The starting design was a 77-residue minibinder against a DUF305 domain-containing protein from Spirosomataceae.

Target sequence: MMKMTFKILTMTILTGLATACSDDNENKIQVQPHDQNQMMAIMHDMMDDMSDMKMTQDPDIDYAMMMKMHHTGAIEMAKLELTSGTDNEMKTMAQSIIDGQNKEIEQMDAFLAKNTPATMNMEFHMQMMEGMERMGKQADLQIINGNTDQDFATLMIGHPQSATEMAQMQVKARR

Starting binder: SSKNKSDVDIRFSVMNDNTLFVIPTDAEDPEELKEDSKKVLEKLKKKYPPEKYKKIAKQVEILFEEAIKKLKEFLNQ

This is the structural model for those sequences.
Amino acid sequence: MMKMTFKILTMTILTGLATACSDDNENKIQVQPHDQNQMMAIMHDMMDDMSDMKMTQDPDIDYAMMMKMHHTGAIEMAKLELTSGTDNEMKTMAQSIIDGQNKEIEQMDAFLAKNTPATMNMEFHMQMMEGMERMGKQADLQIINGNTDQDFATLMIGHPQSATEMAQMQVKARR
Amino acid sequence: SSKNKSDVDIRFSVMNDNTLFVIPTDAEDPEELKEDSKKVLEKLKKKYPPEKYKKIAKQVEILFEEAIKKLKEFLNQ
């Protein structure tokens, strides 16, 4: 069974006057600017929240607060996939991310409720600031096209900074 | 601390006949991306009949050109 979705682009070519040519041409695929993309809007809001976070310089407290914000952003992107996506495998993965990362947020909340800053580690603080900056620059490099399933997959699957793989890498690094 | 200027990963995904796949690029320079493009196209050529290969190859080529452009801009910051 074949399902066809057509976008018929009717191009009107204005001829006559000398016009400044755009560097764009018809051979480009649909690459969406990040400031027009819903997944990137969630990513940028998450990065803004992390940037506005008041660091205590206690590495355990600051890590828990930063990871909670990261997980919240990942959950929001997964919810957008559930709402607007059409690919069943991506929706299944999105639900798994929501369930797993909510559990991790509960653990971080329990830790933060029982602990106050007790240690100051400026070197770890600086490393966290550098890591957040690198995360933002890497997110801005991704190629996004406005298809919810594809943009979710690009940002979330198999990337070291994806919610699932980042959590697995951090667990392994603590060993 | 981790020193990873070369740890740039530019990703994109491609849809072909309801198959979605993500193409990660762990390239450190634009010439590595060009080599990765050739490898991906060879794998797709073996996987698909010629008419399907032509469709997906055009998308992959354009996306790799965009990735090369983004990497060059990033390295020049």

All structures and binding effects here, however believable, were computed and not measured.

The binder had two strands and two helices. On its first strand, Ile10 and Phe12 lay against target Ile143, Arg11 paired with that residue's backbone, and Ser13 hydrogen-bonded to target Gln150 and Thr154. Leu20 and Val22, on the second strand, rested on target Ala153. The second helix covered target Ile29, Val31, Leu141 and Ile143. Each step mutated the best binder so far, called the template.

## Step 1

Lys3Asn + Asp9Gln + Met15Ala outperformed the starting design in silico and became the template. In the binder, loop position 3 stayed clear of the target, loop position 9 kept its backbone hydrogen bonds to target Gln138 and Gln142, and strand position 15 gave up a faint touch on target Gln150. The pose shifted, and Val14 replaced Ser13 in offering its backbone to that glutamine. These small changes did not single out a cause.

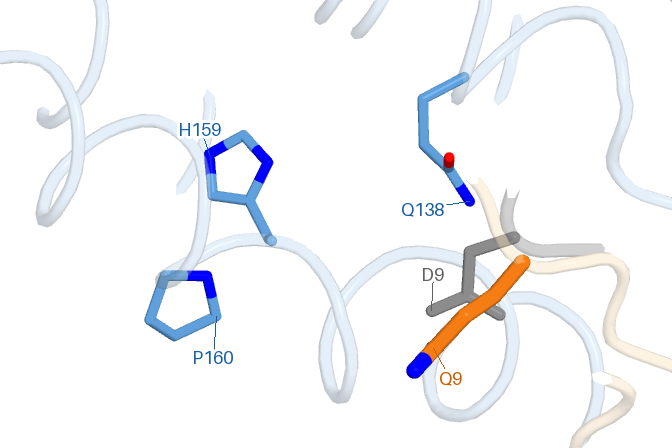
Asp9Gln, with the old side chain in gray, the new one in orange, and target Gln138, His159 and Pro160 in blue. Only one of the repeated predictions is pictured each time, with dashes for its possible hydrogen bonds; a bond that most other predictions lack is treated as absent in the text.

## Step 2

Pro24Gly + Lys39Glu was expected to help and was carried forward. Neither position had held a steady contact before. In a shifted pose, Gly24 on the second strand paired backbones with target Thr10, while Glu39 on the first helix leaned on target Leu9. Binder Asn18 also gained a backbone bond to target Gly16. Proline lacks an amide hydrogen, so its removal plausibly let the strand pair with the target's N-terminal segment, although neither mutation was tested alone.

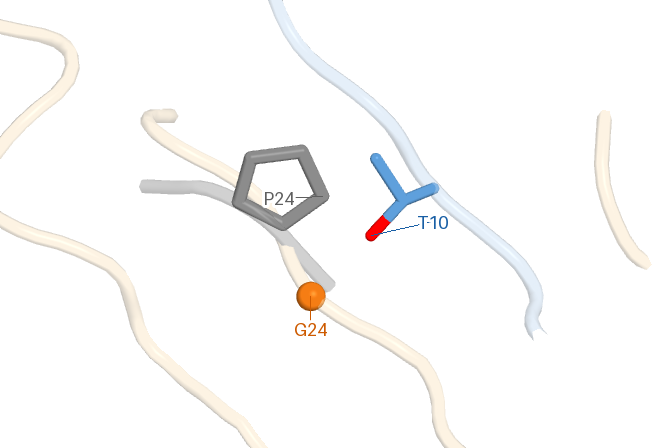
Pro24Gly beside target Thr10, with the old binder laid onto the new pose.

## Step 3

Phe12Pro + Lys43Arg underperformed badly in silico. In the template, Phe12 had covered target Ile143 and Lys43 had lain against target Met11. The variant could not be placed with confidence. Proline may have distorted the first strand as well as removing an aromatic contact.

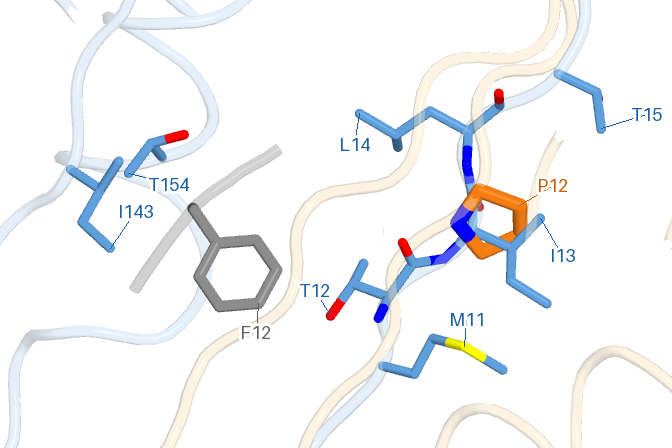
Phe12Pro overlaid on the template pose, near target Ile143, Thr154 and Met11 through Thr15.

## Step 4

Phe12Tyr + Ala67Lys + Phe74Leu was expected to hurt severely. Binder Phe12 and, marginally, Ala67 had touched target Ile143, while Phe74 on the second helix had met target Lys137 and Leu141. No reliable pose emerged. A hydroxyl and a charge may have suited this greasy patch poorly, or the smaller leucine may have left a gap.

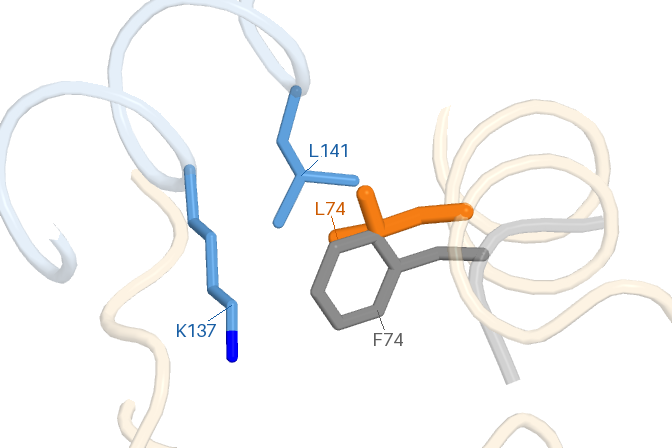
Phe74Leu with target Lys137 and Leu141.

## Step 5

With Asp17Pro + Ala27Val + Lys70Tyr, the design fell far below the template in silico. The two loop residues had only grazed the target, whereas binder Lys70 had spanned target Leu141 and Ile143 and hydrogen-bonded to the backbone of target Asp140. That made the lysine a plausible loss, but the variant's placement was too uncertain to tell.

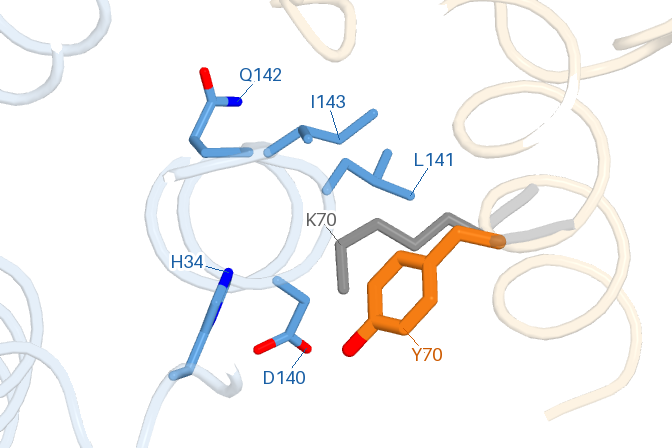
Lys70Tyr overlaid on the template pose, near target His34 and Asp140 through Ile143.

## Step 6

Val8Trp + Thr19Val underperformed in silico by a wide margin. Loop residue Val8 had nestled against target Arg134 and Lys137, but tryptophan only brushed target Gln138 and Gln161. Binder position 19 stayed peripheral. The pose moved and Asn18 lost its hold on target Gly16 and Leu17, perhaps because the bulky indole did not fit where valine had.

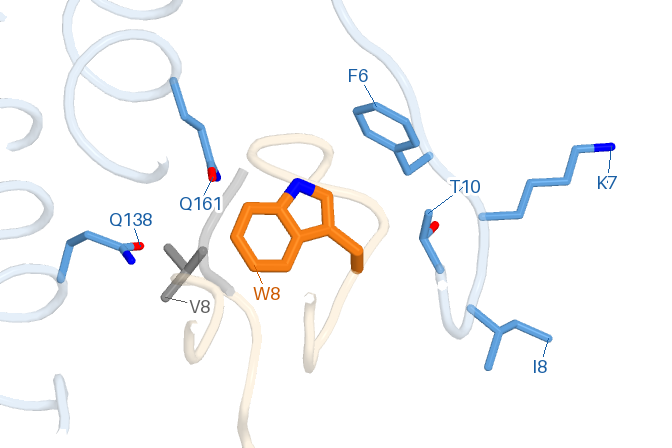
Val8Trp near target Phe6, Lys7, Gln138 and Gln161, with the old binder laid onto the new pose.

## Step 7

Asp7His + Asp36Ala was expected to hurt greatly. Loop residue Asp7 had sat near the like charge of target Glu165, and histidine instead contacted target Gln138, Gln142 and Pro160. On the first helix, however, Asp36 surrendered a salt bridge to target Lys7 and contact with target Leu9, leaving alanine against target Phe6 in a different pose. Losing that anchor may have outweighed any relief from repulsion.

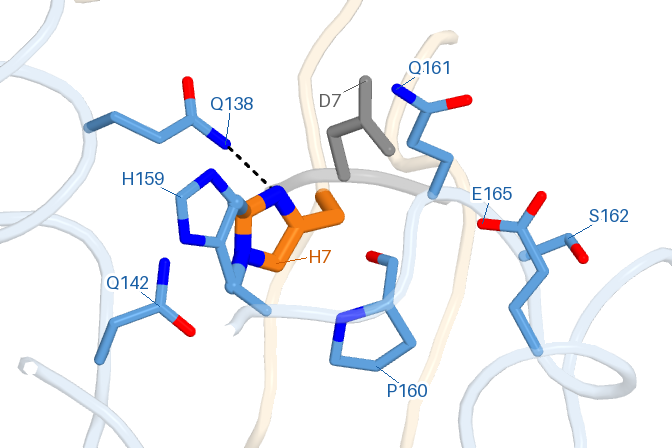
Asp7His with target Gln138, Gln142, Pro160 and Glu165.

## Step 8

Ile10Ala + Ala15Val strongly underperformed in silico. On the first strand, Ile10 had pressed against target Leu141 and Ala15 had skimmed target Gln150. The variant had no trustworthy pose, so lost hydrophobic contact at binder position 10 remained only a possible cause.

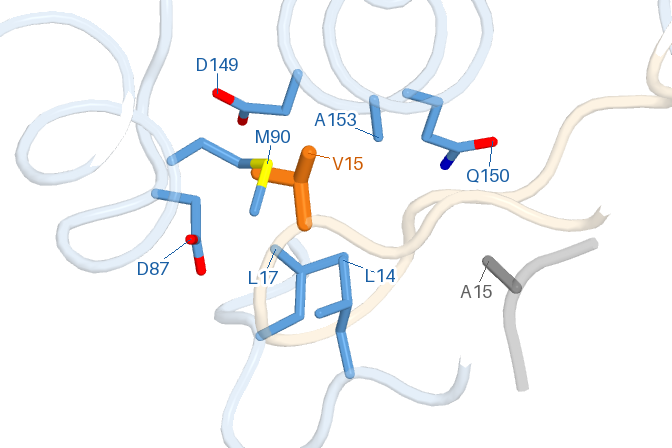
Ala15Val overlaid on the template pose, near target Leu14, Leu17, Gln150 and Ala153.

## Step 9

Arg11Glu + Phe21Asn was expected to hurt. Glu11 preserved the backbone pairing with target Ile143, but exchanged arginine's bonds to the backbone of target Thr154 and Ile157 for one to target His159. Phe21 had covered target Met11 and Ile13, while asparagine scarcely reached that strand. Binder Thr25 and Asp26 also lost their bonds to target Lys7. Either the charge reversal or the lost hydrophobic cover could have been responsible.

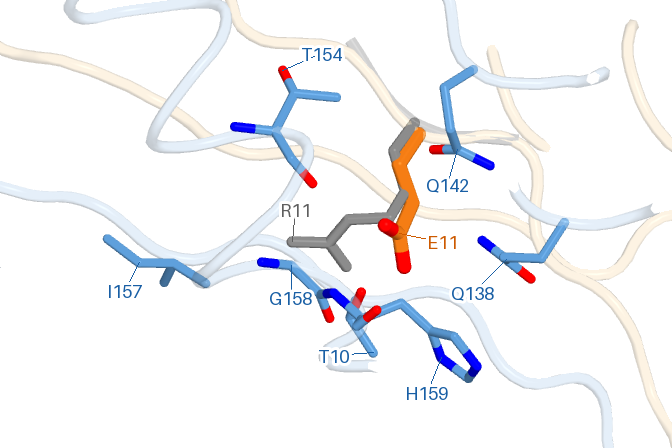
Arg11Glu with target Gln142, Thr154, Ile157, Gly158 and His159.

## Step 10

Leu20Lys, on its own, underperformed the template in silico. This second-strand position still paired with and lay against target Leu14, but traded target Leu17 and Gln150 for Ala18. Nearby, binder Asn18 lost its backbone bonds to target Gly16 and Leu17. Leucine's branched, nonpolar side chain probably held this end of the pairing together better.

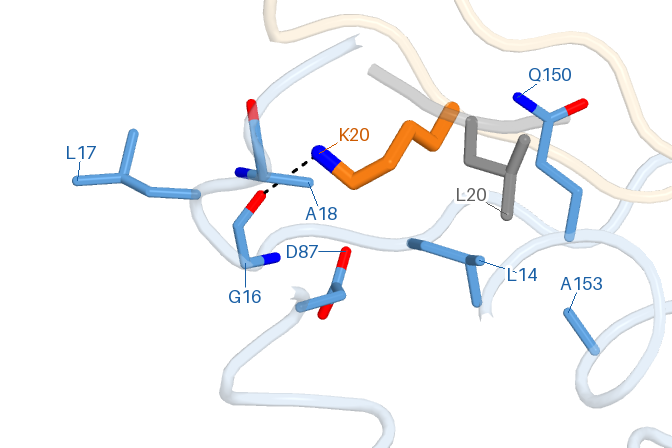
Leu20Lys with target Leu14, Leu17, Ala18 and Gln150.

## Step 11

Leu20Asn + Glu39Asp + Lys43Glu was also expected to hurt. Asn20 retained only the backbone bond to target Leu14, and binder Asn18 again let go. On the first helix, the shorter Asp39 hardly reached target Leu9, and Glu43 lost lysine's contact with target Met11. The shared problem appeared to be less nonpolar surface along the target strand.

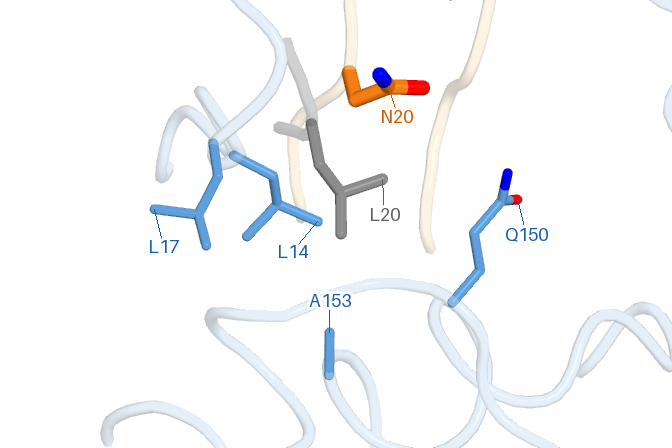
Leu20Asn with target Leu14, Leu17, Gln150 and Ala153.

## Step 12

Ser6Asp performed about level with the template in silico and was not kept. The loop serine had only grazed target Ile8, and aspartate made no lasting contact, consistent with a position that contributed little.

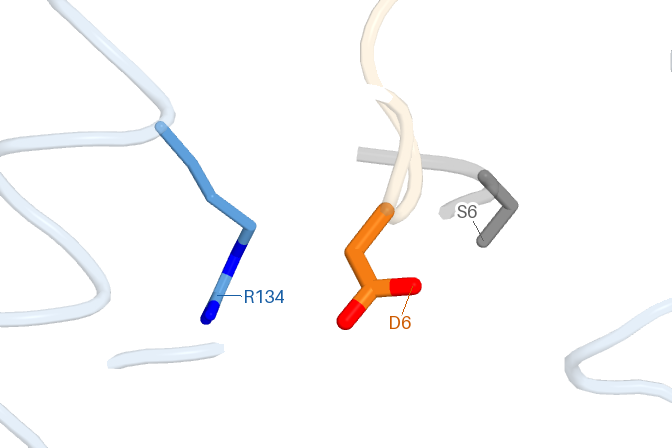
Ser6Asp near target Arg134, with the old binder laid onto the new pose.

## Step 13

For Leu20Val + Glu32Pro, the expected harm was large, and no dependable pose was found. Valine may have been too short to replace leucine against target Leu14, Leu17 and Gln150. Glu32 had made only glancing contact with target Lys7, but proline there could have disturbed the binder's first helix.

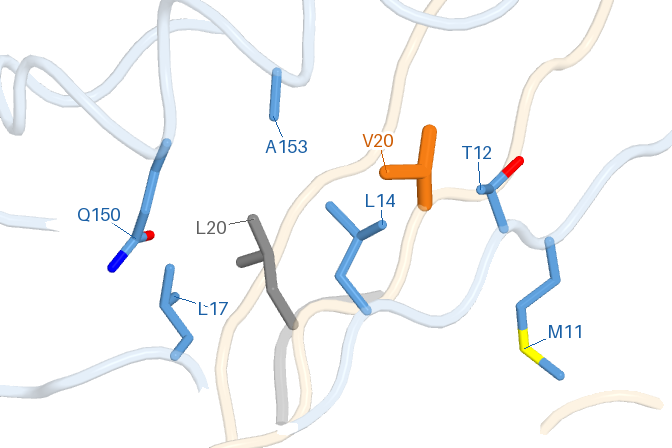
Leu20Val overlaid on the template pose, near target Leu14, Leu17, Gln150 and Ala153.

## Step 14

Ile10Tyr + Val22Thr underperformed sharply in silico. Tyr10 still met target Leu141, and Thr22 kept its backbone bond to target Thr12 but lost valine's contact with target Ala153. The pose shifted, breaking the pairing of Arg11 with target Ile143. Extra bulk on the first strand or extra polarity on the second may have unseated the binder.

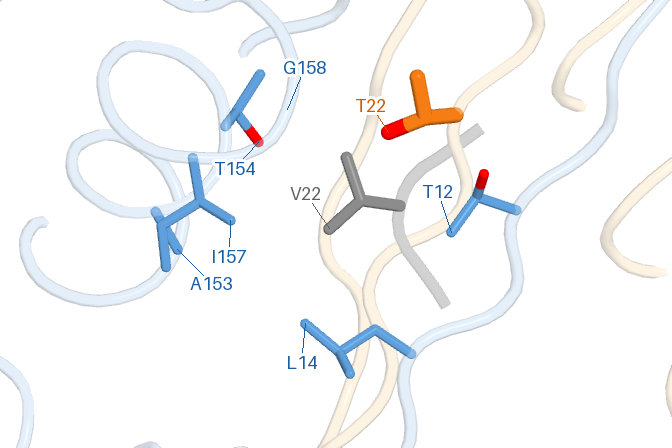
Val22Thr with target Thr12, Leu14, Ala153 and Thr154.

## Step 15

Phe21Ile outperformed the template in silico and replaced it. Like phenylalanine, isoleucine lay across target Met11 and Ile13. Elsewhere, Ile10 gained contact with target Ile143, Arg11 a backbone pairing with target Leu141, and Ser13 a hydrogen bond to target Gln150, while Gln9 lost its bond to target Gln142. Beta-branched residues favor strands, so isoleucine may have seated the sheet better while keeping the hydrophobic contact.

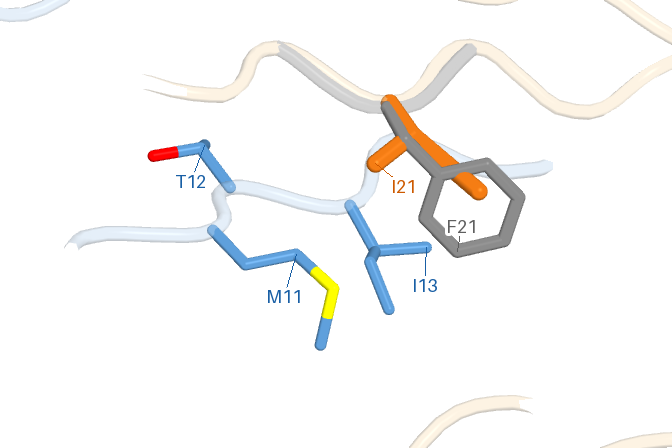
Phe21Ile with target Met11, Thr12 and Ile13.

## The resulting design

The best design carried Lys3Asn + Asp9Gln + Met15Ala + Phe21Ile + Pro24Gly + Lys39Glu. It far outperformed the start in silico, with a confidently predicted interface.

Final binder: SSNNKSDVQIRFSVANDNTLIVIGTDAEDPEELKEDSKEVLEKLKKKYPPEKYKKIAKQVEILFEEAIKKLKEFLNQ

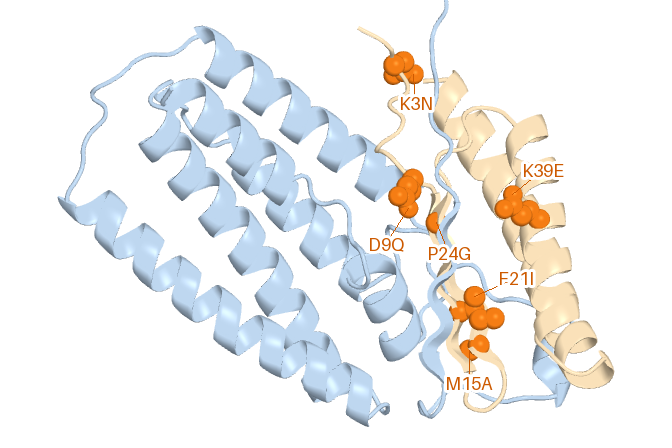
The whole final complex, with the target in pale blue, the binder in pale orange and side chains that differ from the start as orange spheres.

The predictions favored a binder that gripped two parts of the target. Along the target's N-terminal segment, binder positions 18, 20, 22, 24 and 26 supplied backbone pairing, with glycine in place of proline at 24. Nonpolar side chains backed it up: leucine at 20, isoleucine at 21 and valine at 22. Binder Asp26 and Asp36 formed salt bridges with target Lys7, and the long side chains of Glu39 and Lys43 covered target Leu9 and Met11.

Around target Leu141 and Ile143, the models favored hydrophobic Ile10, Phe12 and Phe74 on the binder, with hydrogen bonds from its Arg11, Ser13 and Lys70. They disfavored lysine at binder position 20. Variants that introduced proline, put large aromatics at 8 or 10, made 20 through 22 more polar or removed Asp36 also fared poorly, though those warnings came from combined mutations.